The target, a BclA C-terminal domain-containing protein from Bacillus: MSVLLGGTNVPLPNNQNIGPGMTVSGGNTVFTAANAGNYYISYTINITAALLVSSRITINGAPLAGTINAPALATTSFSATIITTLAAGSAISLQLFGLLAVATLSTTTPGAVLTIIRLS

The starting design, a 71-residue minibinder: SNAANLSPEEIKKLRRKALRILRRRRRKAKKKGDEEAAQAAEILIEIVEADPDGEIFKNLTDEQVEILESY

This is the structural model for those sequences.
Amino acid sequence: MSVLLGGTNVPLPNNQNIGPGMTVSGGNTVFTAANAGNYYISYTINITAALLVSSRITINGAPLAGTINAPALATTSFSATIITTLAAGSAISLQLFGLLAVATLSTTTPGAVLTIIRLS
Amino acid sequence: SNAANLSPEEIKKLRRKALRILRRRRRKAKKKGDEEAAQAAEILIEIVEADPDGEIFKNLTDEQVEILESY
């Protein structure tokens, strides 16, 4: 259960495949790219209940254009895909933000997948 | 994101609308036998009800307000 009034980084602890050049911090919420380059970034999120919730990728805490799902009244499924250039040391997070969201009643994380691949 | 400039009266109206929506969703979930969704809606209702001044609504963006009002 969560109230999202400023954005909540989504933890992604399960089924990680972390290659060289990526480190994880912030309780599995922050993925830092060591090298500058062009990156493929894709996510899906599925939660149980929501009121006026949106999703996005942040780079160093700032929203990444093209990854923001427009707010919707009660949408509980979110996705976006983008290719973007990142500077060395960029910190990547997946966020839910908006008014109110409930992921589960059992303390499990939201059903979420984040894919980050350096292309060049 | 740009927060809307909401008056106390507008906040109360949005809060009432949100509760109406959540209560309808709880009803629909119960009809479908979706206990998790029904319980989730109940929790959201309780959070909004515990906030009589609508503090959680004060920072809604214009886009979010438009969505809520259109429903």

The site was largely nonpolar. The target's strands contributed Val3, the stretch from Thr48 to Leu52, Leu100 and Val102, and its loops added Met1, Ala70 to Thr75, Gly98, Leu99 and Thr104. The binder met this surface with three helices and the loop between helices 2 and 3. All structures here, and all gains, losses and ties, are computational estimates rather than measurements. Each variant was compared with the working design, the best one up to that point.

Following the replacements Ile21 to Val in helix 1 and Leu68 to Val in helix 3, the binder was predicted to bind about as tightly as the starting design. Val21 still touched target Leu73 and Val68 still touched target Leu52, so smaller nonpolar side chains apparently sufficed, although binder Gln64 lost its hydrogen bond to the target backbone. Neither replacement was kept.

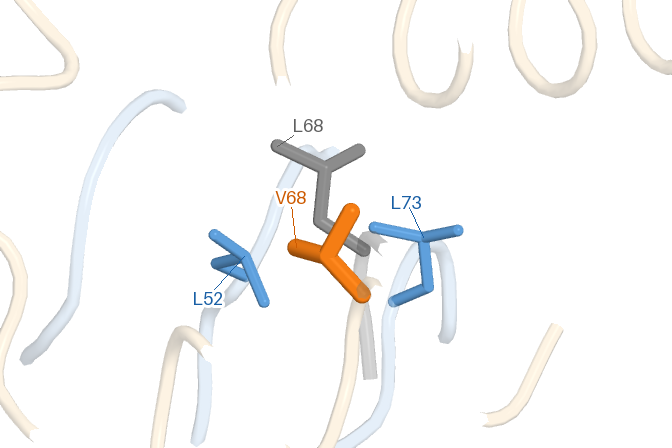
Leu68 to Val beside target Leu52 and Leu73, with the old side chain gray, the new one orange and target residues blue. Dashes in these pictures mark polar contacts in a single prediction; the text counts only contacts that most of the models share.

When Gln39 to Glu in helix 2 was introduced with Leu68 to Met, the model showed steady binding. Position 39 had no lasting target contact with either side chain, and methionine, flexible and nonpolar, took over leucine's contact with target Leu52. The starting design stayed in place.

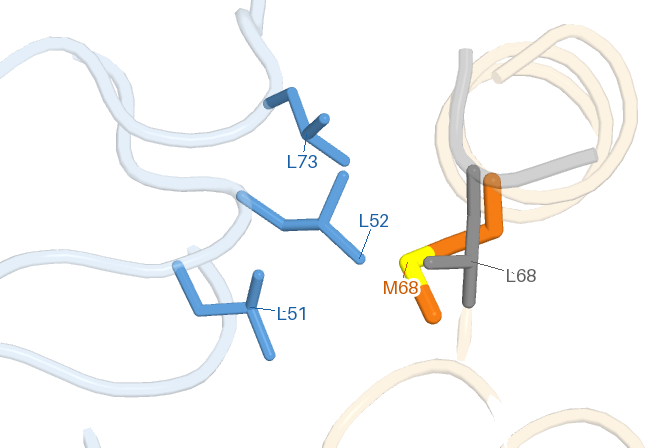
Leu68 to Met with target Leu51, Leu52 and Leu73.

As a result of Arg25 to Leu in helix 1 and Ile47 to Tyr in helix 2, predicted affinity held about level. Leu25 only grazed target Ala74, which the arginine had rested against, while the larger Tyr47 kept target Val3 and reached Leu5. The extra reach brought no net benefit in this pairing, and both were dropped.

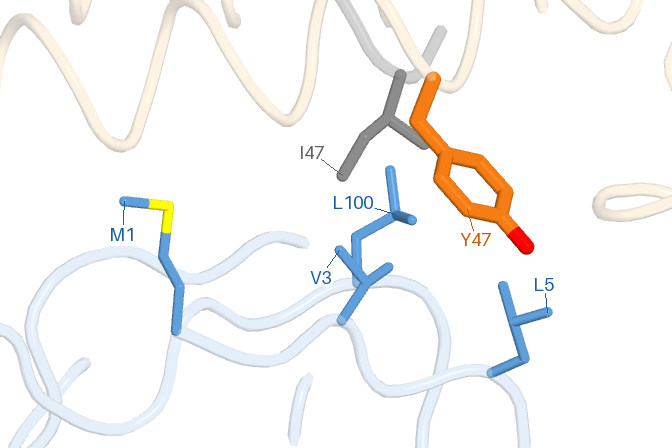
Ile47 to Tyr with target Met1, Val3, Leu5 and Leu100.

For Leu22 to Glu in helix 1 together with Leu68 to Thr, the computed verdict was neutral. Leu22 had leaned on target Leu51, whereas the charged glutamate merely brushed that area, and binder Ala18 picked up the contact. Position 68 traded target Leu52 for Leu73. Neither leucine seemed essential, but the working design was unchanged.

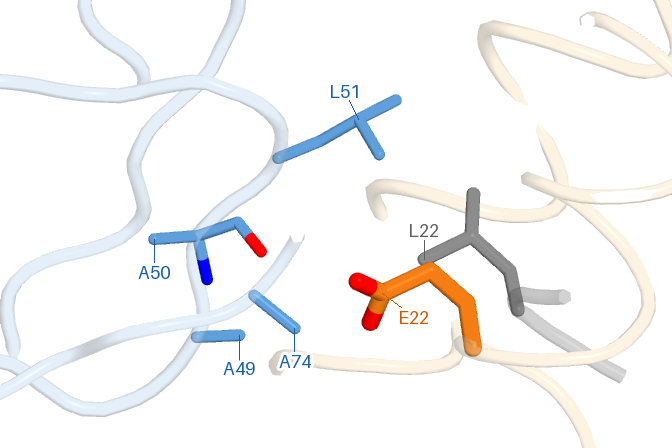
Leu22 to Glu with target Ala49, Ala50, Leu51 and Ala74.

Following Ile56 to Met, in the loop after helix 2, the binder was expected to bind more tightly. Both side chains lay against target Leu99 and Leu100. Elsewhere, binder Ala40 gained target Thr48 and binder Leu22 lost target Leu51. These contacts do not explain the gain, though an unbranched, flexible side chain may settle more easily against the leucines. This became the working design.

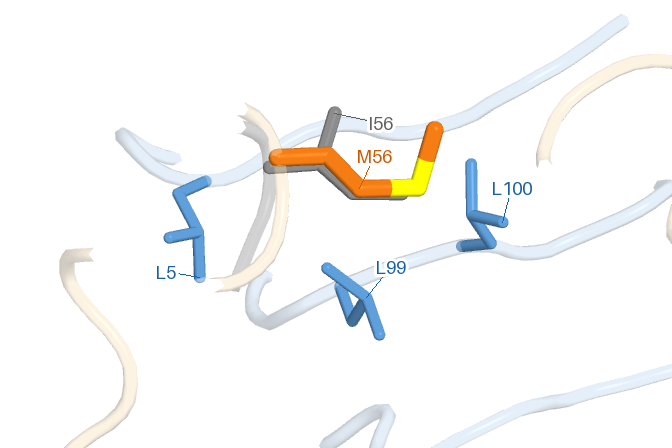
Ile56 to Met with target Leu5, Leu99 and Leu100.

With Ile21 to Val and Arg25 to Leu introduced together, the prediction was tighter binding. Val21 gave up steady contact with target Leu73. In the working design, Arg25 had hydrogen bonded to the backbone of target Ala50 and Leu73; Leu25 instead sat against target Ala49 and Ala74, a nonpolar match for their methyl groups. Each replacement had appeared earlier in a neutral variant, so the benefit may have depended on the pairing or on Met56. Both were carried forward.

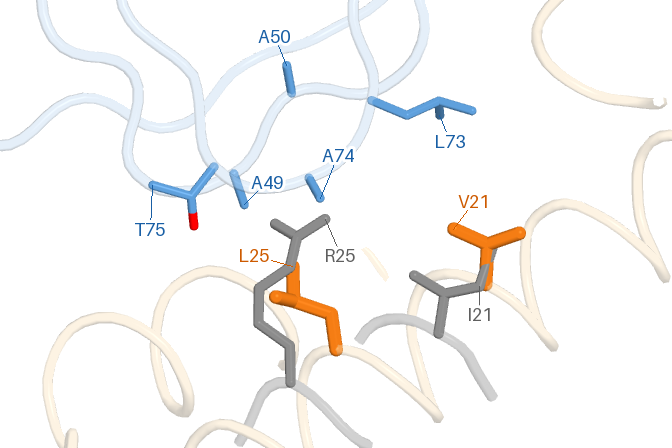
Arg25 to Leu and Ile21 to Val with target Ala49, Ala50, Leu73, Ala74 and Thr75.

As a result of Leu25 to Met and Ile67 to Thr in helix 3, predicted affinity decreased. Met25 kept target Ala74 but lost Ala49. Thr67 kept target Leu52 and Leu73 but exchanged Pro71 for Ala72, putting a hydroxyl in nonpolar surroundings. Either change could have been responsible, and neither was kept.

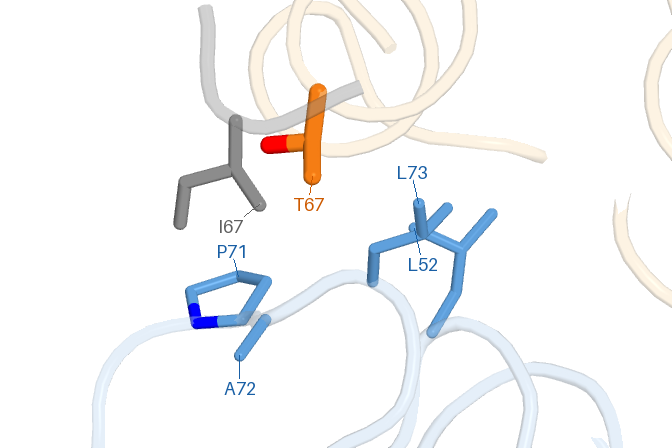
Ile67 to Thr with target Leu52, Pro71, Ala72 and Leu73.

Looking at Leu22 to Met with Ala37 to Leu in helix 2, the computed verdict was favorable. Ala37 had scarcely reached target Thr48, and the longer leucine made proper contact. Met22 skimmed target Ala50, Leu51, Leu73 and Ala74, where Leu22 had only skimmed Leu51. Filling the space by Thr48 is a plausible explanation, though it was not tested alone. Both entered the working design.

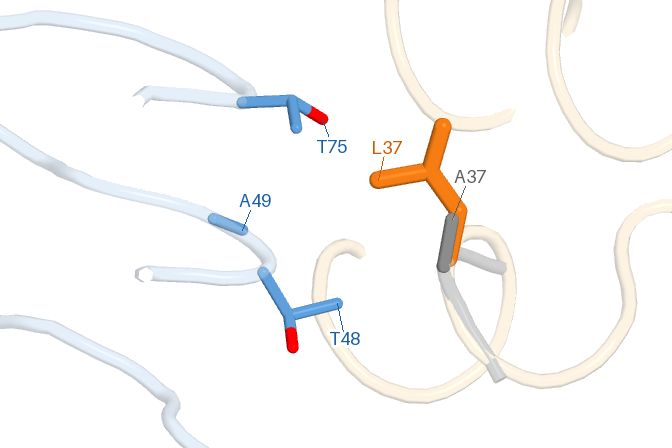
Ala37 to Leu with target Thr48, Ala49 and Thr75.

Following Phe57 to Ile in the loop and Ile67 to Val, the binder was predicted to bind far less tightly. The phenyl ring had rested on target Leu99, which isoleucine hardly reached. Val67 retained the contacts of Ile67 and added target Ala72, while binder Leu25 and Leu37 lost their partners. Losing the ring's broad surface may have been costly, but Val67 could not be excluded. The pair was discarded.

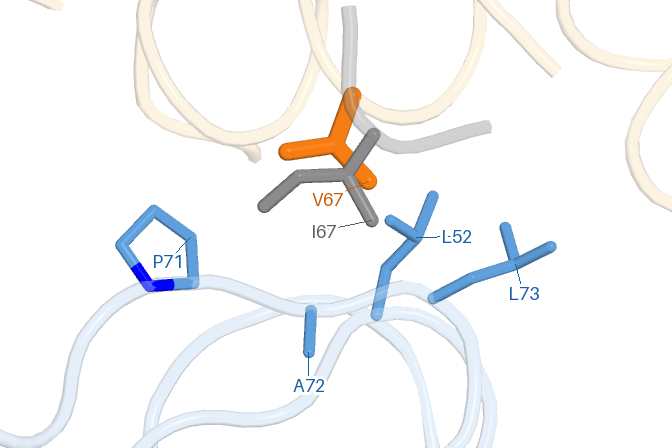
Ile67 to Val with target Leu52, Pro71, Ala72 and Leu73.

When Leu44 to Val was introduced alone in helix 2, modelled binding stayed steady. Leucine had touched target Ala49, Leu100 and Val102, while valine touched Leu51 and Leu100. It looked like an even trade of nonpolar contacts, and the working design kept Leu44.

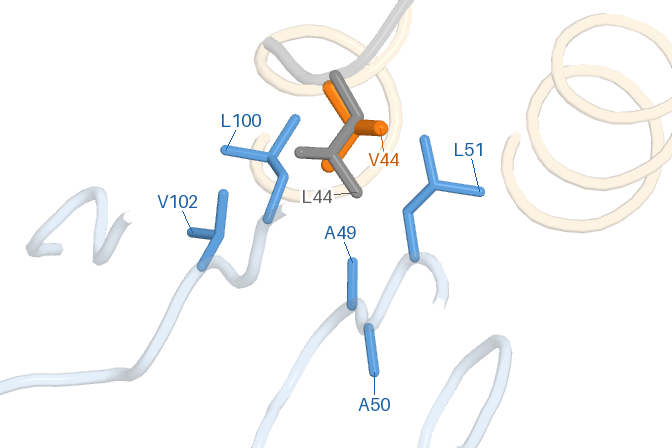
Leu44 to Val with target Ala49, Ala50, Leu51, Leu100 and Val102.

As a result of Glu63 to Asn in helix 3, predicted affinity fell sharply. Glutamate had lain against target Pro71, which the shorter asparagine only just reached, and contacts along binder helix 1 shifted too. Lost reach or lost charge could have mattered, as could asparagine's poorer fit in helices. Glu63 was retained.

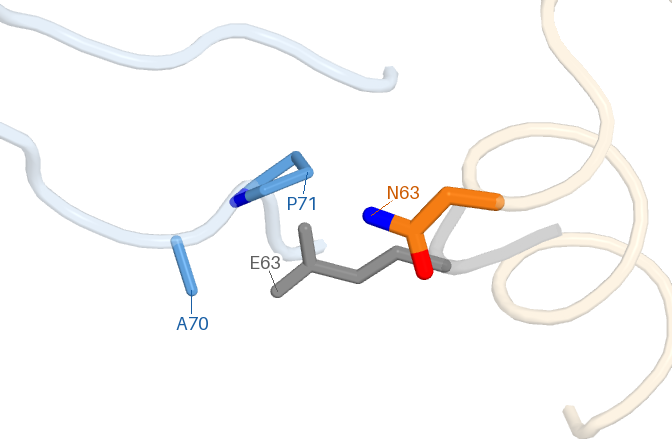
Glu63 to Asn with target Ala70 and Pro71.

For Ile47 to Lys, the computed verdict was neutral. Ile47 had been touching target Leu100, and lysine lay against target Val3 instead, while binder Met56 picked up Leu100. Lysine's hydrocarbon stem can make such a contact with its charge left in solvent, which may be why it was tolerated. It was not adopted.

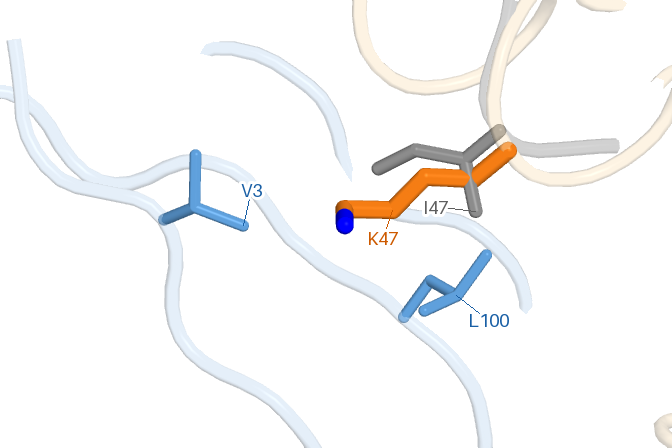
Ile47 to Lys with target Val3 and Leu100.

Following Leu37 to Arg, Leu44 to Val and Asp62 to Glu in helix 3, the binder was expected to bind more tightly. Arg37 preserved the contact with target Thr48 and extended to target Thr75, forming a hydrogen bond there. Val44 made the same trade as before, binder Phe57 gained target Leu51, and position 62 stayed off the interface. Since Val44 alone had been neutral, arginine's reach to a polar partner is an attractive but unproven explanation. All three were carried forward.

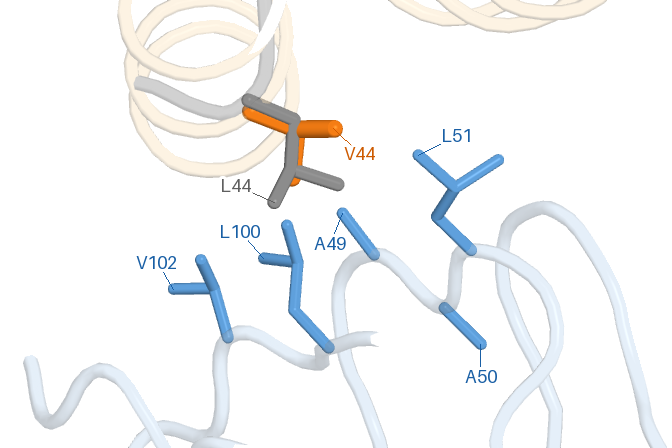
Leu44 to Val with target Ala49, Ala50, Leu51, Leu100 and Val102.

With Gln39 to Ile and Glu63 to Leu introduced, the prediction was much looser binding. Gln39 had by now been touching target Met1; isoleucine did not, and binder Glu36 also lost Met1 and its hydrogen bond to target Thr104. Leu63 still met target Pro71, so that contact alone did not secure the outcome. Glutamate's charge may matter, though Ile39 could equally have caused the drop. Neither was kept.

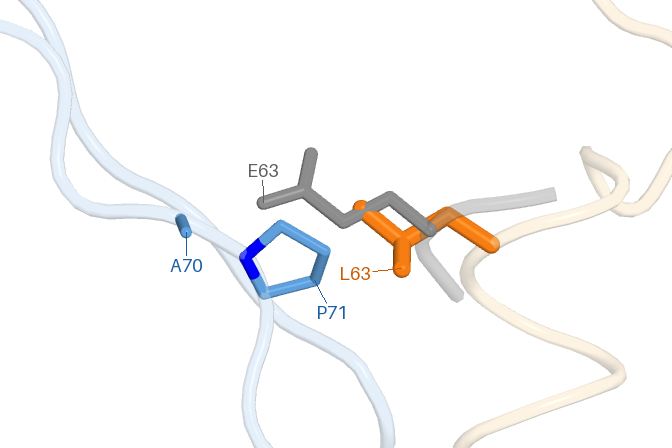
Glu63 to Leu with target Ala70 and Pro71.

As a result of Met56 to Leu and Gln64 to Phe in helix 3, predicted affinity decreased steeply. Met56 had rested on target Leu99, whereas leucine only brushed Leu99 and Leu100. Phe64 kept target Leu52 and Pro71 and added Phe97 and Gly98, but could not make glutamine's hydrogen bond to the Leu52 backbone. Binder Phe57 and Ile67 also lost contacts, suggesting a disturbed fit. The working design stood.

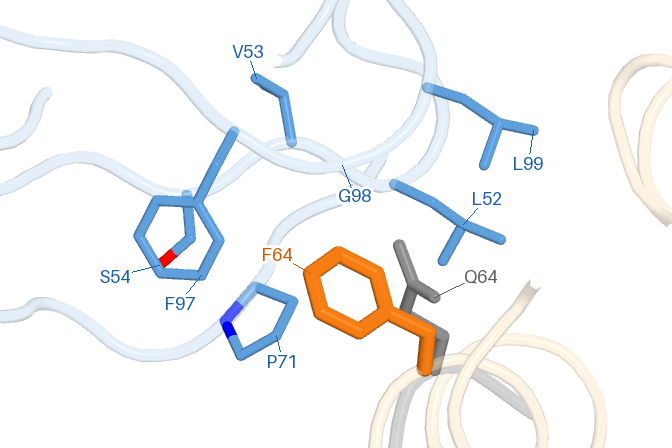
Gln64 to Phe with target Leu52, Pro71, Phe97, Gly98 and Leu99.

Looking at Ala40 to Ser and Ala41 to Gly in helix 2, with Phe57 to Pro, the computed verdict was strongly unfavorable. Ala40 had nestled among target Met1, Thr48 and Val102, Ala41 had grazed target Ala49, and Phe57 had covered target Leu51 and Leu99. The variant could not be placed reliably on the target, so its contacts are unknown. A hydroxyl in a snug spot, a helix-weakening glycine and the loss of the ring could each have contributed. None was kept.

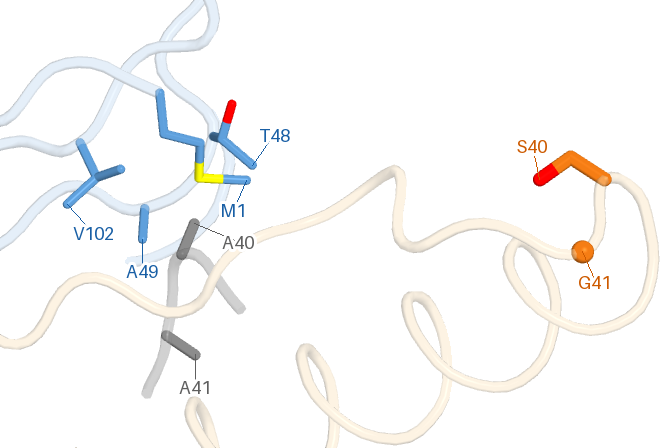
Ala40 to Ser and Ala41 to Gly, laid onto the earlier design's pose, with target Met1, Thr48, Ala49 and Val102.

The best design overall was the one that introduced Arg37: SNAANLSPEEIKKLRRKALRVMRRLRRKAKKKGDEERAQAAEIVIEIVEADPDGEMFKNLTEEQVEILESY

It differed from the start by Val21, Met22, Leu25, Arg37, Val44, Met56 and Glu62. It was predicted to bind far better, and its interface was modelled with confidence.

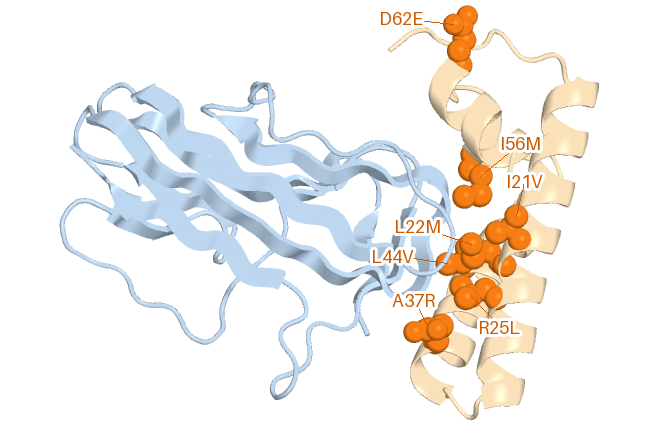
The final complex, with the target pale blue, the binder pale orange and side chains that differ from the start as orange spheres.

For this target, the predictions favor broad nonpolar coverage with a few well-placed polar side chains. In the binder's loop, they favor Met56 against target Leu99 and an aromatic Phe57 across target Leu51 and Leu99. Helix 3 did best with Ile67 among target Leu52, Pro71 and Leu73, Glu63 beside target Pro71, and Gln64 bonding to the target Leu52 backbone, with binder Leu60 and Tyr71 adding nonpolar cover. Toward the other side, they favor Leu25 over the target's alanines, a small Ala40 by target Val102, leucine or valine at binder position 44, and a long side chain at 37, such as arginine reaching target Thr75.

Binder positions 22, 47 and 68 looked tolerant. The predictions argue against replacing Glu63, shrinking Phe57 or Ile67, putting a bulky ring at 64, or swapping the alanines at 40 and 41 for serine and glycine. Of those warnings, only Glu63 to Asn was tested alone, and the rest come from combined replacements.